Student: What is the target, and where does the binder sit?

Tutor: It is a hotdog fold thioesterase from Burkholderiales, possibly one domain of the protein. The binder, a nanobody, sits against a helix near the N-terminus and the C-terminal tail. Every structure and binding effect here is computed, not measured.

Student: These are the sequences, numbered sequentially along each chain rather than by an antibody scheme.

Target: MNTEDSNDLQRLAEGCMQLMRARDHTLTRFGITVDAIGPGTARLSMMFDETTANGLGMAHGGFIFLLADCAFAYACNSRNRYAVGQFCNIVYIKAGEKSGRYTATAEERSLTARSGVYDVTVRDEDLQLIAEFRGHSRIVEGTYFPE

Starting nanobody: EVQLQASGGGLVQAGGSLRLSCAASGRTFDTIATAWFRQAPGKEREFVTAIFMIGLLTSYTDSVKGRFTISRDNAKNTVYLEMNSLKPEDTAVYYCATSTNTDVHYYRREDYYNYWGQGTQVTVSS

Predicted starting complex, target first:
């Protein structure tokens, strides 16, 4: 419709995010918010407290992984193709305090016709690096909007 | 609850232009898509065009591509249909409709839309 291709890609990313989020009960259940979205990028955050702490009183690694995985999922689904995680890994850099707002920022590193690579950082509210996550996505049949 | 007011119809010569408006009021926050349908005398109501409010992406039936343009004025909560190069075959009652349904792939179907405006008559004389 318009001649501003970067604006079209941004609008598409926002539309894909809103359709995906409308049915995303995980975000609602755990209070995860989508703070920013763009083509191949996403920033999500979550409030941590005693209900998300592990048995040592620190931020539970499973919830850190969940937040990173959500950011990965929104980033790889931002280009109007359904994408699923095929392989993921996380490195926990620093033990996180049990309380505070944690933020996951996902960025696309590469994209082919059928796969993508995304890096996600998880930081606490003091911006300390808590974890590094890498997700490998697989593009599957289907789109969020008709083409 | 959403109320839709379609307006802007009239009589025009072939090759002419008209602009239709669909003004929305009420609880419009959840609107996913707005579309125009049309019904010619003796025919089934058919899809013309839609705009997806999220992302502002658009779609057109083949017979109007390049001639019709759908757009949105966010400040007025109004969707427009600019109709150019009008043909006698475009003669119909035009209806606007909105949907809150996130299954957007069904957007060409009438039953995808849960709110409908009153029609506005467009008559194109040869």
């Amino acid at each position: 419709m318009n001649t501003e291709d970067s604006n079209d890609l941004q609008r598409l990313a926002e539309g894909c995010m809103q359709l995906m989020r409308a049915r995303d009960h995980t975000l609602t259940r755990f209070g995860i918010t989508v703070d920013a979205i763009g083509p191949g990028t996403a920033r999500l955050s979550m409030m941590f407290d005693e209900t998300t702490a592990n048995g040592l009183g620190m931020a539970h690694g499973g919830f850190i992984f969940l937040l990173a995985d959500c950011a990965f999922a929104y980033a790889c689904n931002s280009r109007n193709r359904y994408a699923v995680g095929q392989f993921c890994n996380i490195v926990y850099i620093k033990a996180g305090e049990k309380s505070g707002r944690y933020t996951a920022t996902a960025e696309e590193r590469s994209l082919t016709a059928r796969s993508g690579v995304y890096d996600v950082t998880v930081r606490d509210e003091d911006l300390q690096l808590i974890a590094e996550f890498r997700g490998h996505s697989r593009i599957v049949e289907g789109t969020y909007f008709p083409e | 609850e959403v109320q839709l007011q379609a307006s802007g119809g009239g009589l025009v010569q072939a090759g002419g232009s008209l602009r239709l408006s669909c003004a929305a009021s009420g609880r419009t926050f959840d609107t996913i898509a707005t579309a125009w349908f049309r019904q010619a005398p003796g025919k089934e109501r058919e899809f013309v065009t839609a705009i997806f409010m999220i992302g502002l992406l658009t779609s057109y039936t083949d017979s109007v591509k390049g001639r019709f343009t759908i757009s949105r004025d966010n400040a007025k909560n109004t969707v427009y249909l600019e109709m150019n190069s009008l043909k006698p075959e475009d003669t119909a009652v035009y209806y606007c409709a909105t949907s809150t349904n996130t299954d957007v792939h069904y957007y060409r179907r009438e039953d995808y839309y849960n709110y409908w405006g009153q029609g506005t008559q467009v008559t194109v004389s040869s």

All changes are in the binder, and each mutant is compared with the baseline, the best design so far. In CDR3, Thr102 touches target Leu19 and hydrogen-bonds to Arg23, Val104 meets Leu19 and Phe145, and Tyr107 rests on Pro146. Before I order p.Thr102Met, p.Val104Arg and p.Tyr107Trp together, do they hurt binding?

Tutor: Yes, predicted binding suffers, and no reliable pose emerges. All three side chains grow, and arginine brings charge to a hydrophobic patch, so crowding or poor burial may be responsible.

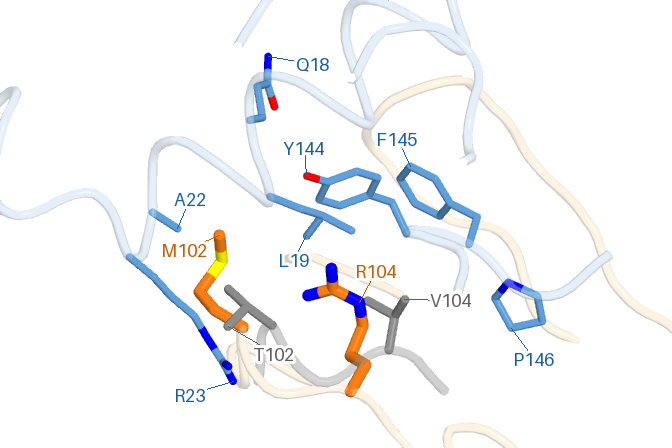
Binder p.Val104Arg and p.Thr102Met, laid onto the earlier pose near target Leu19, Arg23 and Phe145, with old side chains gray, new ones orange and target residues blue. These views use one predicted model apiece and draw its polar contacts as dashes; a bond that most other predictions lack is treated as absent in the text.

Student: Leu56 in CDR2 only grazes target Arg11, while Val104 lies against Leu19 and Phe145. Is p.Leu56Ile with p.Val104Thr predicted to bind better?

Tutor: Yes, far better, and this becomes the baseline. Thr104 keeps valine's shape and contacts while adding a hydrogen bond to the backbone of target Tyr144, a plausible source of the gain. Ile56 reaches target Asp8. The pose also shifts: binder Met53 gains Gly15, Leu19 and Phe145, while binder Ile54 leaves Gln18.

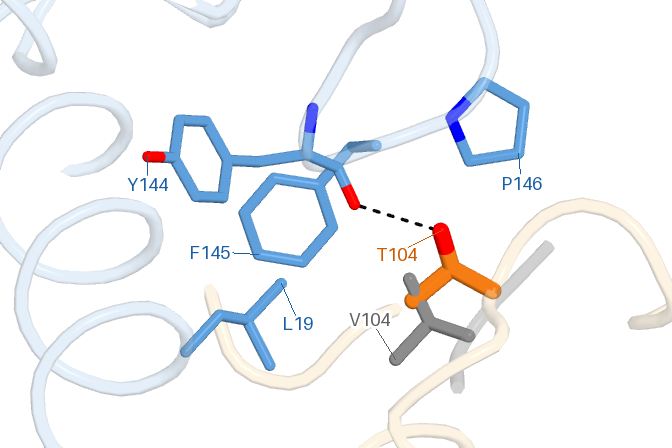
Binder p.Val104Thr with target Leu19, Tyr144 and Phe145.

Student: Ile54 now touches target Arg11, Leu12 and Phe145, while Thr102 hydrogen-bonds and Asp103 forms a salt bridge to Arg23. True or false: p.Ile54Leu, p.Thr102Gln and p.Asp103Phe would cost binding.

Tutor: True, the predicted loss is large, with no dependable pose. Replacing both partners of target Arg23 may be the trouble.

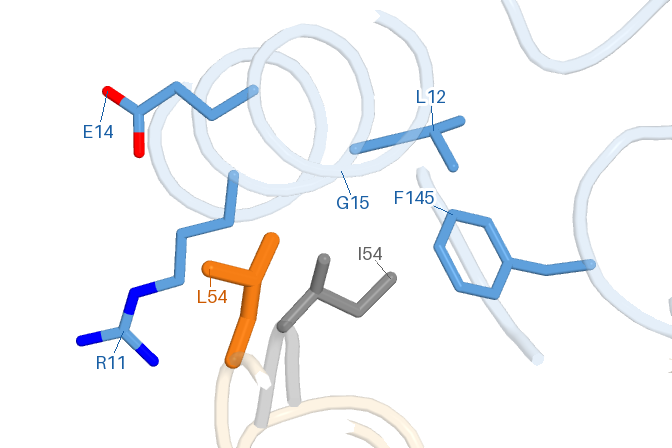
Binder p.Ile54Leu with target Arg11, Leu12 and Phe145.

Student: Thr102 sits by target Leu19 and Arg23; His105 hydrogen-bonds to Thr143, including its backbone, and touches Pro146. Would p.Thr102Trp with p.His105Tyr hurt?

Tutor: Yes, predicted binding suffers badly, and the placement is uncertain. Tryptophan may be too bulky, and tyrosine probably cannot reproduce histidine's hydrogen-bond geometry.

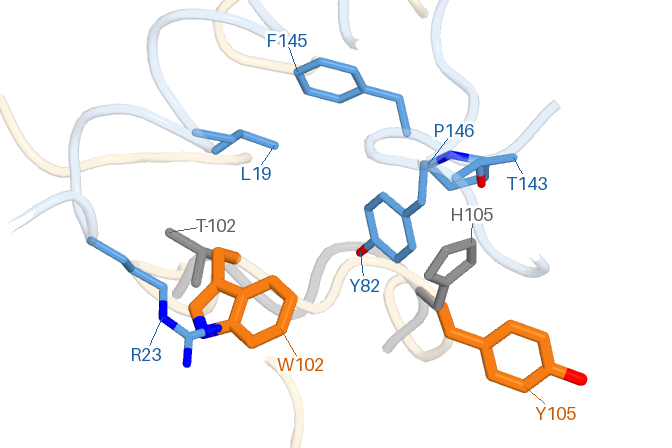
Binder p.Thr102Trp and p.His105Tyr with target Leu19, Arg23 and Thr143.

Student: Ile56 touches target Asp8, and Thr104 bonds to the Tyr144 backbone. Is p.Ile56Arg with p.Thr104Val predicted to be better?

Tutor: No, far worse, without a credible pose. Valine lacks the hydroxyl for that bond. Still, the starting design docks with valine, so Arg56, possibly repelled by target Arg11, may contribute.

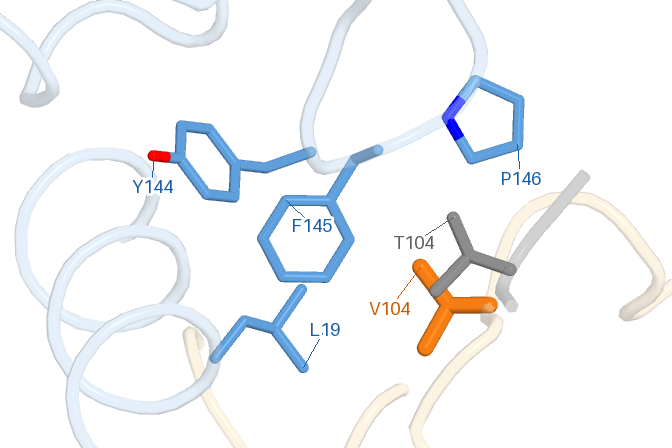
Binder p.Thr104Val with target Leu19, Tyr144 and Phe145.

Student: Phe52 in CDR2 lies against target Phe145 and Pro146, Ile56 against Asp8, and His105 bonds to Thr143. True or false: p.Phe52Trp, p.Ile56Val and p.His105Tyr would cost binding.

Tutor: True, much of the predicted binding is lost. Trp52 keeps its partners and Val56 meets target Arg11, but Tyr105 loses the hydrogen bonds and just brushes Pro146. The pose shifts, pulling binder Met53 off Gly15, Leu19 and Phe145. Those losses probably outweigh the larger ring.

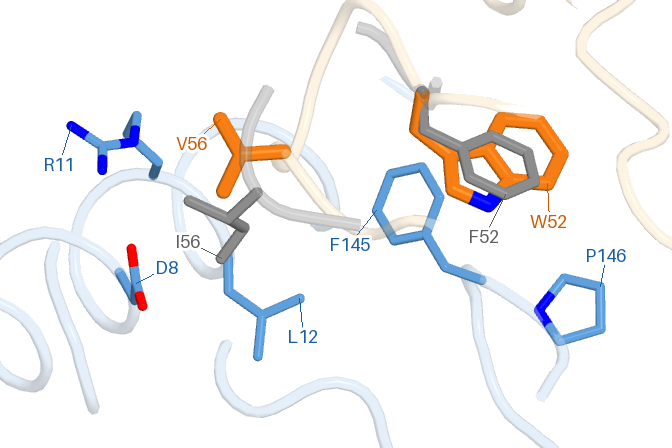
Binder p.Phe52Trp and p.Ile56Val with target Asp8, Arg11, Phe145 and Pro146.

Student: Phe52, Thr104 and Tyr107 hold the target's tail, and Asp103 pairs with its Arg23. Do p.Phe52His, p.Asp103Ser, p.Thr104Asn and p.Tyr107Phe hurt?

Tutor: Yes, severely in the prediction, and no pose is trustworthy. His52 and Asn104 are more polar, which may suit target Phe145 poorly, though four simultaneous changes blur the cause.

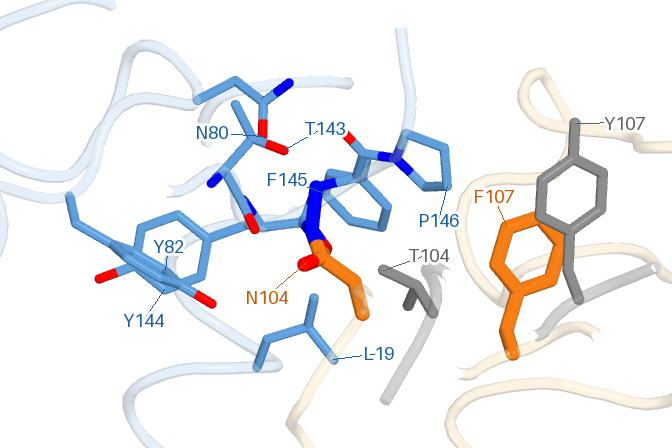
Binder p.Thr104Asn and p.Tyr107Phe with target Tyr144, Phe145 and Pro146.

Student: Ile54 touches target Arg11, Leu12 and Phe145, Thr102 meets Leu19 and Arg23, and Tyr107 covers Pro146. Is the mutant with p.Ile54Ala, p.Thr102Tyr and p.Tyr107Val predicted to be better?

Tutor: No, far worse, with no clear docking. Two side chains shrink, probably giving up packing, while position 102 again receives a ring that may not fit.

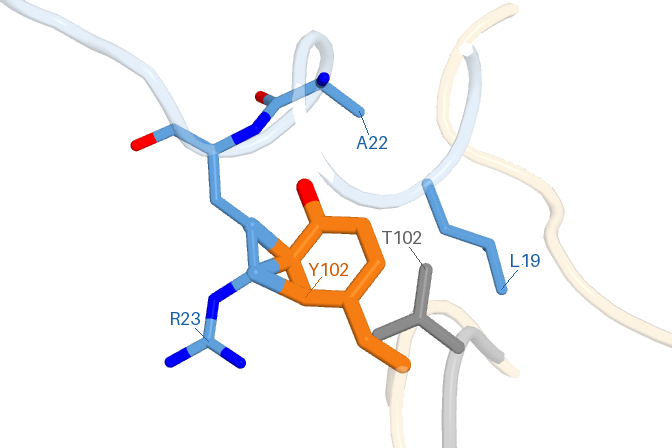
Binder p.Thr102Tyr with target Leu19, Ala22 and Arg23.

Student: Phe52 and Ile54 both lean on target Phe145. True or false: p.Phe52Gln with p.Ile54Ser would cost binding.

Tutor: True, predicted binding falls sharply and the pose is unresolved. Polar replacements likely strip away the hydrophobic cover around that ring.

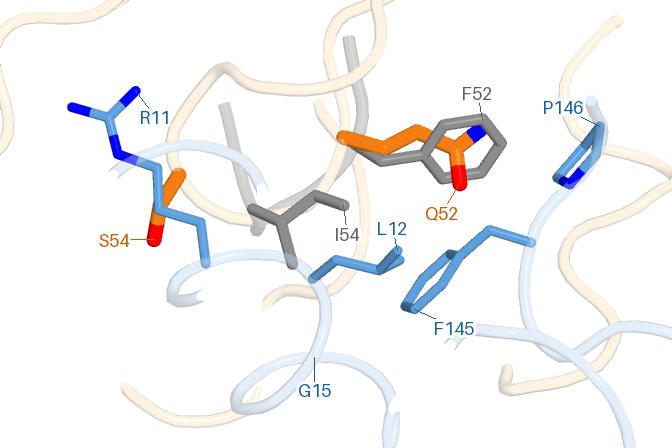
Binder p.Ile54Ser and p.Phe52Gln with target Leu12, Phe145 and Pro146.

Student: Ile54 and Leu57 share target Phe145, and Asp103 has its salt bridge to Arg23. Before I order p.Ile54Leu, p.Leu57Val and p.Asp103Ser, do they hurt?

Tutor: No, they are predicted to be essentially neutral, so the baseline stays. Leu54 moves to target Glu14, Val57 skims Phe145 and Pro146, Ser103 has no lasting partner, and binder Ile56 leaves Asp8. The salt bridge seems dispensable, which points to Gln102 or Phe103 in the earlier Leu54 mutant.

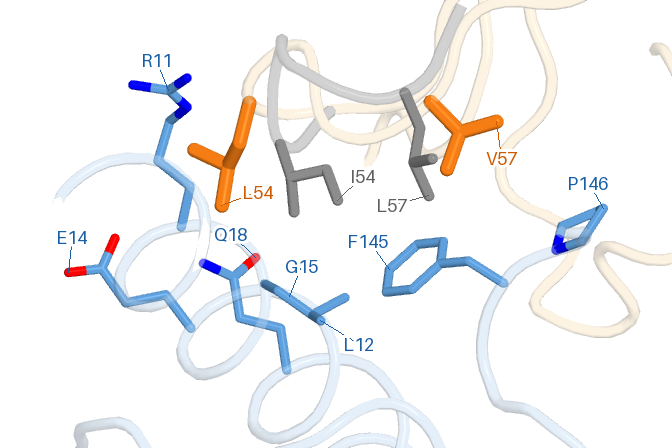
Binder p.Ile54Leu and p.Leu57Val with target Glu14, Phe145 and Pro146.

Student: Phe52 contacts target Phe145 and Pro146, and Ile56 contacts Asp8. Is p.Phe52Thr with p.Ile56Leu predicted to be better?

Tutor: No, far worse, and no convincing complex forms. The starting design docks with Leu56, so losing the ring at 52 is the likelier cause.

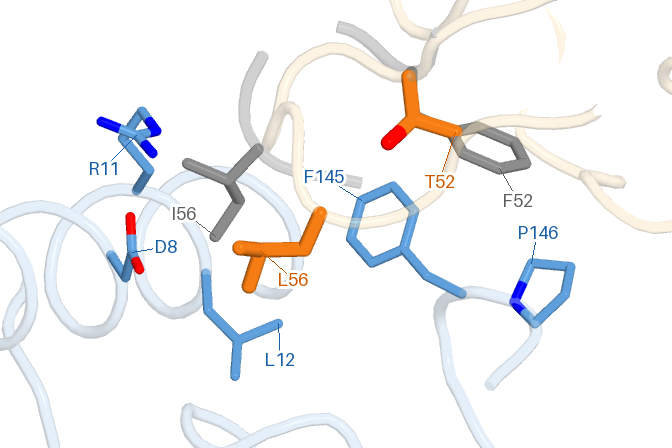
Binder p.Ile56Leu and p.Phe52Thr with target Asp8, Phe145 and Pro146.

Student: Met53 spans target Gly15, Gln18, Leu19 and Phe145. Ile54 touches Arg11, Leu12 and Phe145, Ile56 touches Asp8, and Tyr107 touches Pro146. True or false: p.Met53Ser, p.Ile54Gln, p.Ile56Lys and p.Tyr107Phe would cost binding.

Tutor: True, some predicted binding is lost. Ser53 disengages, Gln54 moves to target Gln18, Lys56 meets Arg11, and Phe107 keeps Pro146. Making CDR2 polar probably sacrifices hydrophobic packing between helix and tail.

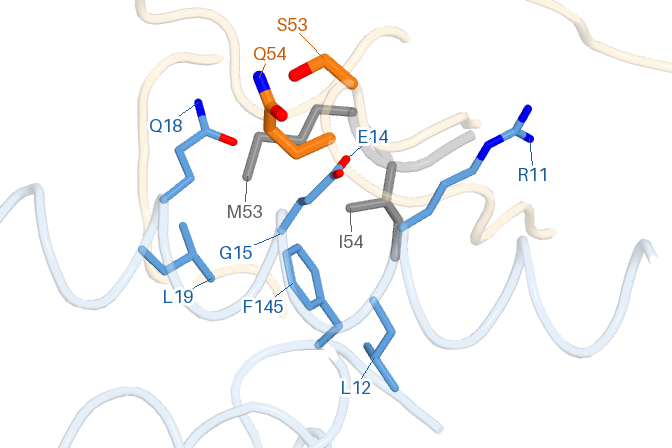
Binder p.Ile54Gln and p.Met53Ser with target Gly15, Gln18, Leu19 and Phe145.

Student: Phe29 in CDR1 has no regular partner. Ile54, Ile56 and Thr102 have their baseline contacts, including target Phe145, Asp8 and Arg23 respectively. Do p.Phe29Tyr, p.Ile54Ala, p.Ile56Leu and p.Thr102Pro hurt?

Tutor: Yes, predicted binding suffers. Tyr29, Ala54 and Pro102 make no consistent contact, Leu56 only grazes target Arg11, and binder Met53 loses Gly15 and Phe145. Alanine and proline probably reach too little of the helix.

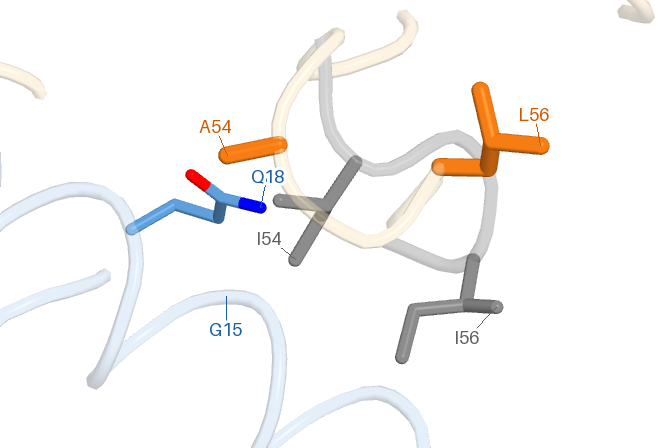
Binder p.Ile54Ala and p.Ile56Leu near target Gly15 and Gln18, with the old binder laid onto the new pose.

Student: Leu57 rests on target Phe145, and Asp103 pairs with Arg23. Is p.Leu57Met with p.Asp103Pro predicted to be better?

Tutor: No, far worse, with no reliable placement. Since serine is tolerated at 103, proline distorting CDR3 is more plausible than the missing salt bridge, though Met57 may contribute.

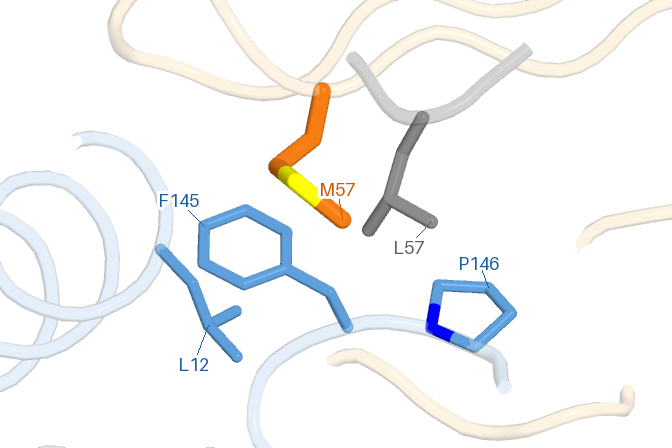
Binder p.Leu57Met with target Leu12, Phe145 and Pro146.

Student: Ile56 touches target Asp8, and Leu57 touches Phe145. True or false: p.Ile56Leu with p.Leu57Arg would cost binding.

Tutor: True, predicted binding drops. Leu56 meets target Arg11, Arg57 keeps Phe145, and binder Ile54 gains Gly15. However, binder Met53 loses Gly15, Leu19 and Phe145, which may be the greater cost.

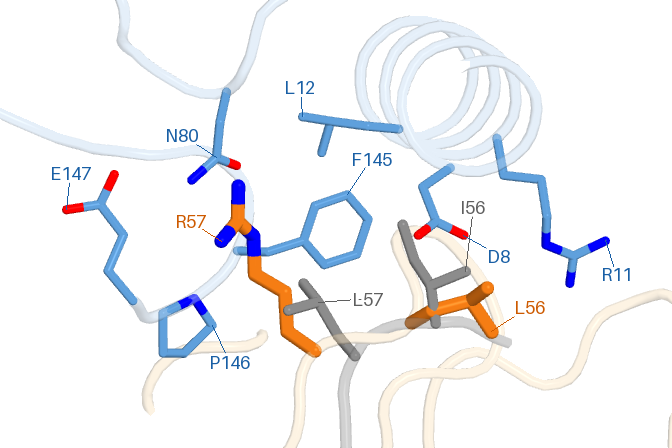
Binder p.Leu57Arg and p.Ile56Leu with target Asp8, Arg11 and Phe145.

Student: Thr31 in CDR1 makes no stable contact. Met53 bridges the target's helix and Phe145, Leu57 touches Phe145, and Thr102 meets Leu19 and bonds to Arg23. Do p.Thr31Ile, p.Met53Phe, p.Leu57Pro and p.Thr102Ile hurt?

Tutor: No, they are predicted to help, and all four enter the baseline. Phe53 keeps methionine's partners, while Ile102 trades the hydrogen bond for packing against target Leu19, Ala22 and Arg23. Ile31 and Pro57 have no steady partners, and binder Ile56 leaves Asp8. Better hydrophobic cover of the helix may explain the gain, but no change is isolated.

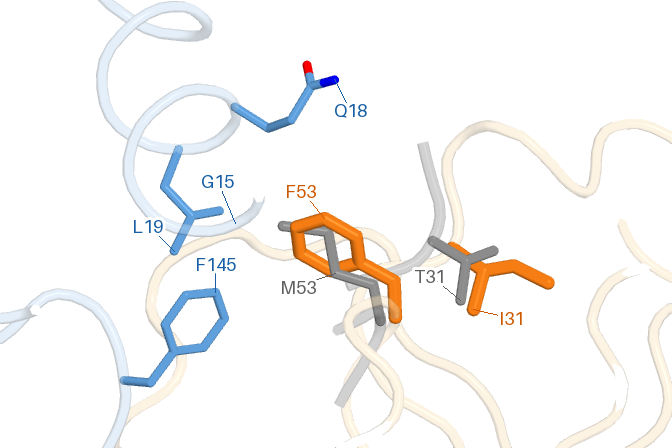
Binder p.Met53Phe and p.Thr31Ile with target Gly15, Gln18, Leu19 and Phe145.

Student: Ile54 now touches target Arg11, Gly15 and Phe145. Ile102 covers Leu19, Ala22 and Arg23, Asp103 pairs with Arg23, and His105 bonds to Thr143. Is the mutant with p.Ile54Trp, p.Ile102Gln, p.Asp103Tyr and p.His105Leu predicted to be better?

Tutor: No, far worse, and the pose is undetermined. Leucine cannot make histidine's side-chain hydrogen bonds, and glutamine probably covers the helix poorly. Trp54 cannot be judged separately.

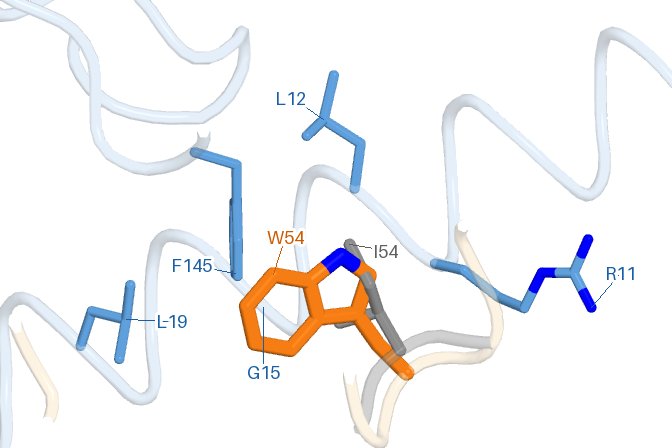
Binder p.Ile54Trp, laid onto the earlier pose near target Arg11, Gly15 and Phe145.

Student: Phe53 spans target Gly15, Gln18, Leu19 and Phe145, Ile54 touches Arg11, Gly15 and Phe145, and Ile56 just brushes Arg11. True or false: p.Phe53Met, p.Ile54Phe and p.Ile56Leu would cost binding.

Tutor: False; predicted binding improves, and all three are kept. Phe54 lies along target Arg11, Glu14, Gly15 and Gln18, with a backbone hydrogen bond to Arg11. Leu56 reaches Met1, Arg11, Leu12 and Phe145. Met53 retains Gln18 and Leu19, and binder Ile32 gains Leu19. Glycine's missing side chain probably leaves room for the ring. Leu56 also appears in weaker mutants, so its value seems to depend on its neighbors.

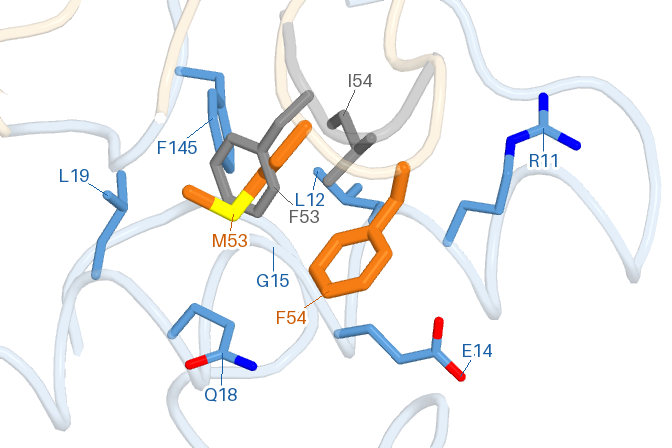
Binder p.Ile54Phe and p.Phe53Met with target Arg11, Glu14, Gly15 and Gln18.

Student: Which design is best overall, and what does this target want?

Tutor: That last mutant, which has a confidently modelled interface and is predicted to bind far better than the start.

Final nanobody: EVQLQASGGGLVQAGGSLRLSCAASGRTFDIIATAWFRQAPGKEREFVTAIFMFGLPTSYTDSVKGRFTISRDNAKNTVYLEMNSLKPEDTAVYYCATSTNIDTHYYRREDYYNYWGQGTQVTVSS

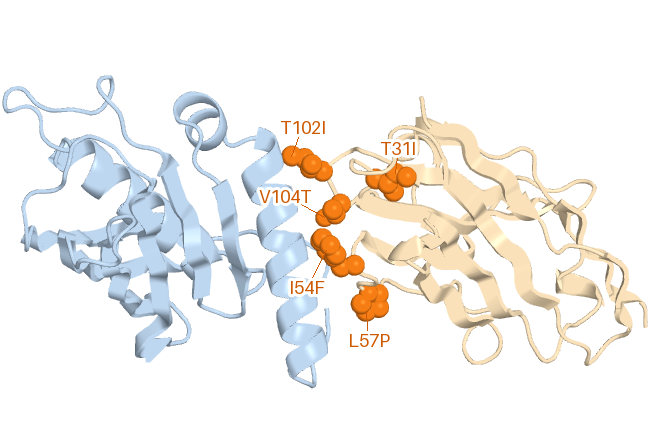
The whole final complex, with the target pale blue, the binder pale orange and side chains that differ from the start as orange spheres.

Tutor: The predictions favor hydrophobic cover of the target's helix and Phe145, with well-placed hydrogen bonds to its tail. In CDR2, that means phenylalanine at 52 against target Phe145 and Pro146, methionine or phenylalanine at 53 by Leu19, and Phe54 over Gly15 with Leu56 by Leu12.

In CDR3, they favor a compact, branched residue such as isoleucine at 102, Thr104 for the target's Tyr144 backbone, His105 for Thr143, and a ring at 107 against Pro146. The binder's Asp103 salt bridge and Leu57 appear dispensable.

They disfavor polar or tiny residues at binder positions 52 to 54, long or bulky ones at 102, proline at 103, and replacing Thr104 or His105. Every mutant combines changes, so each preference remains an inference.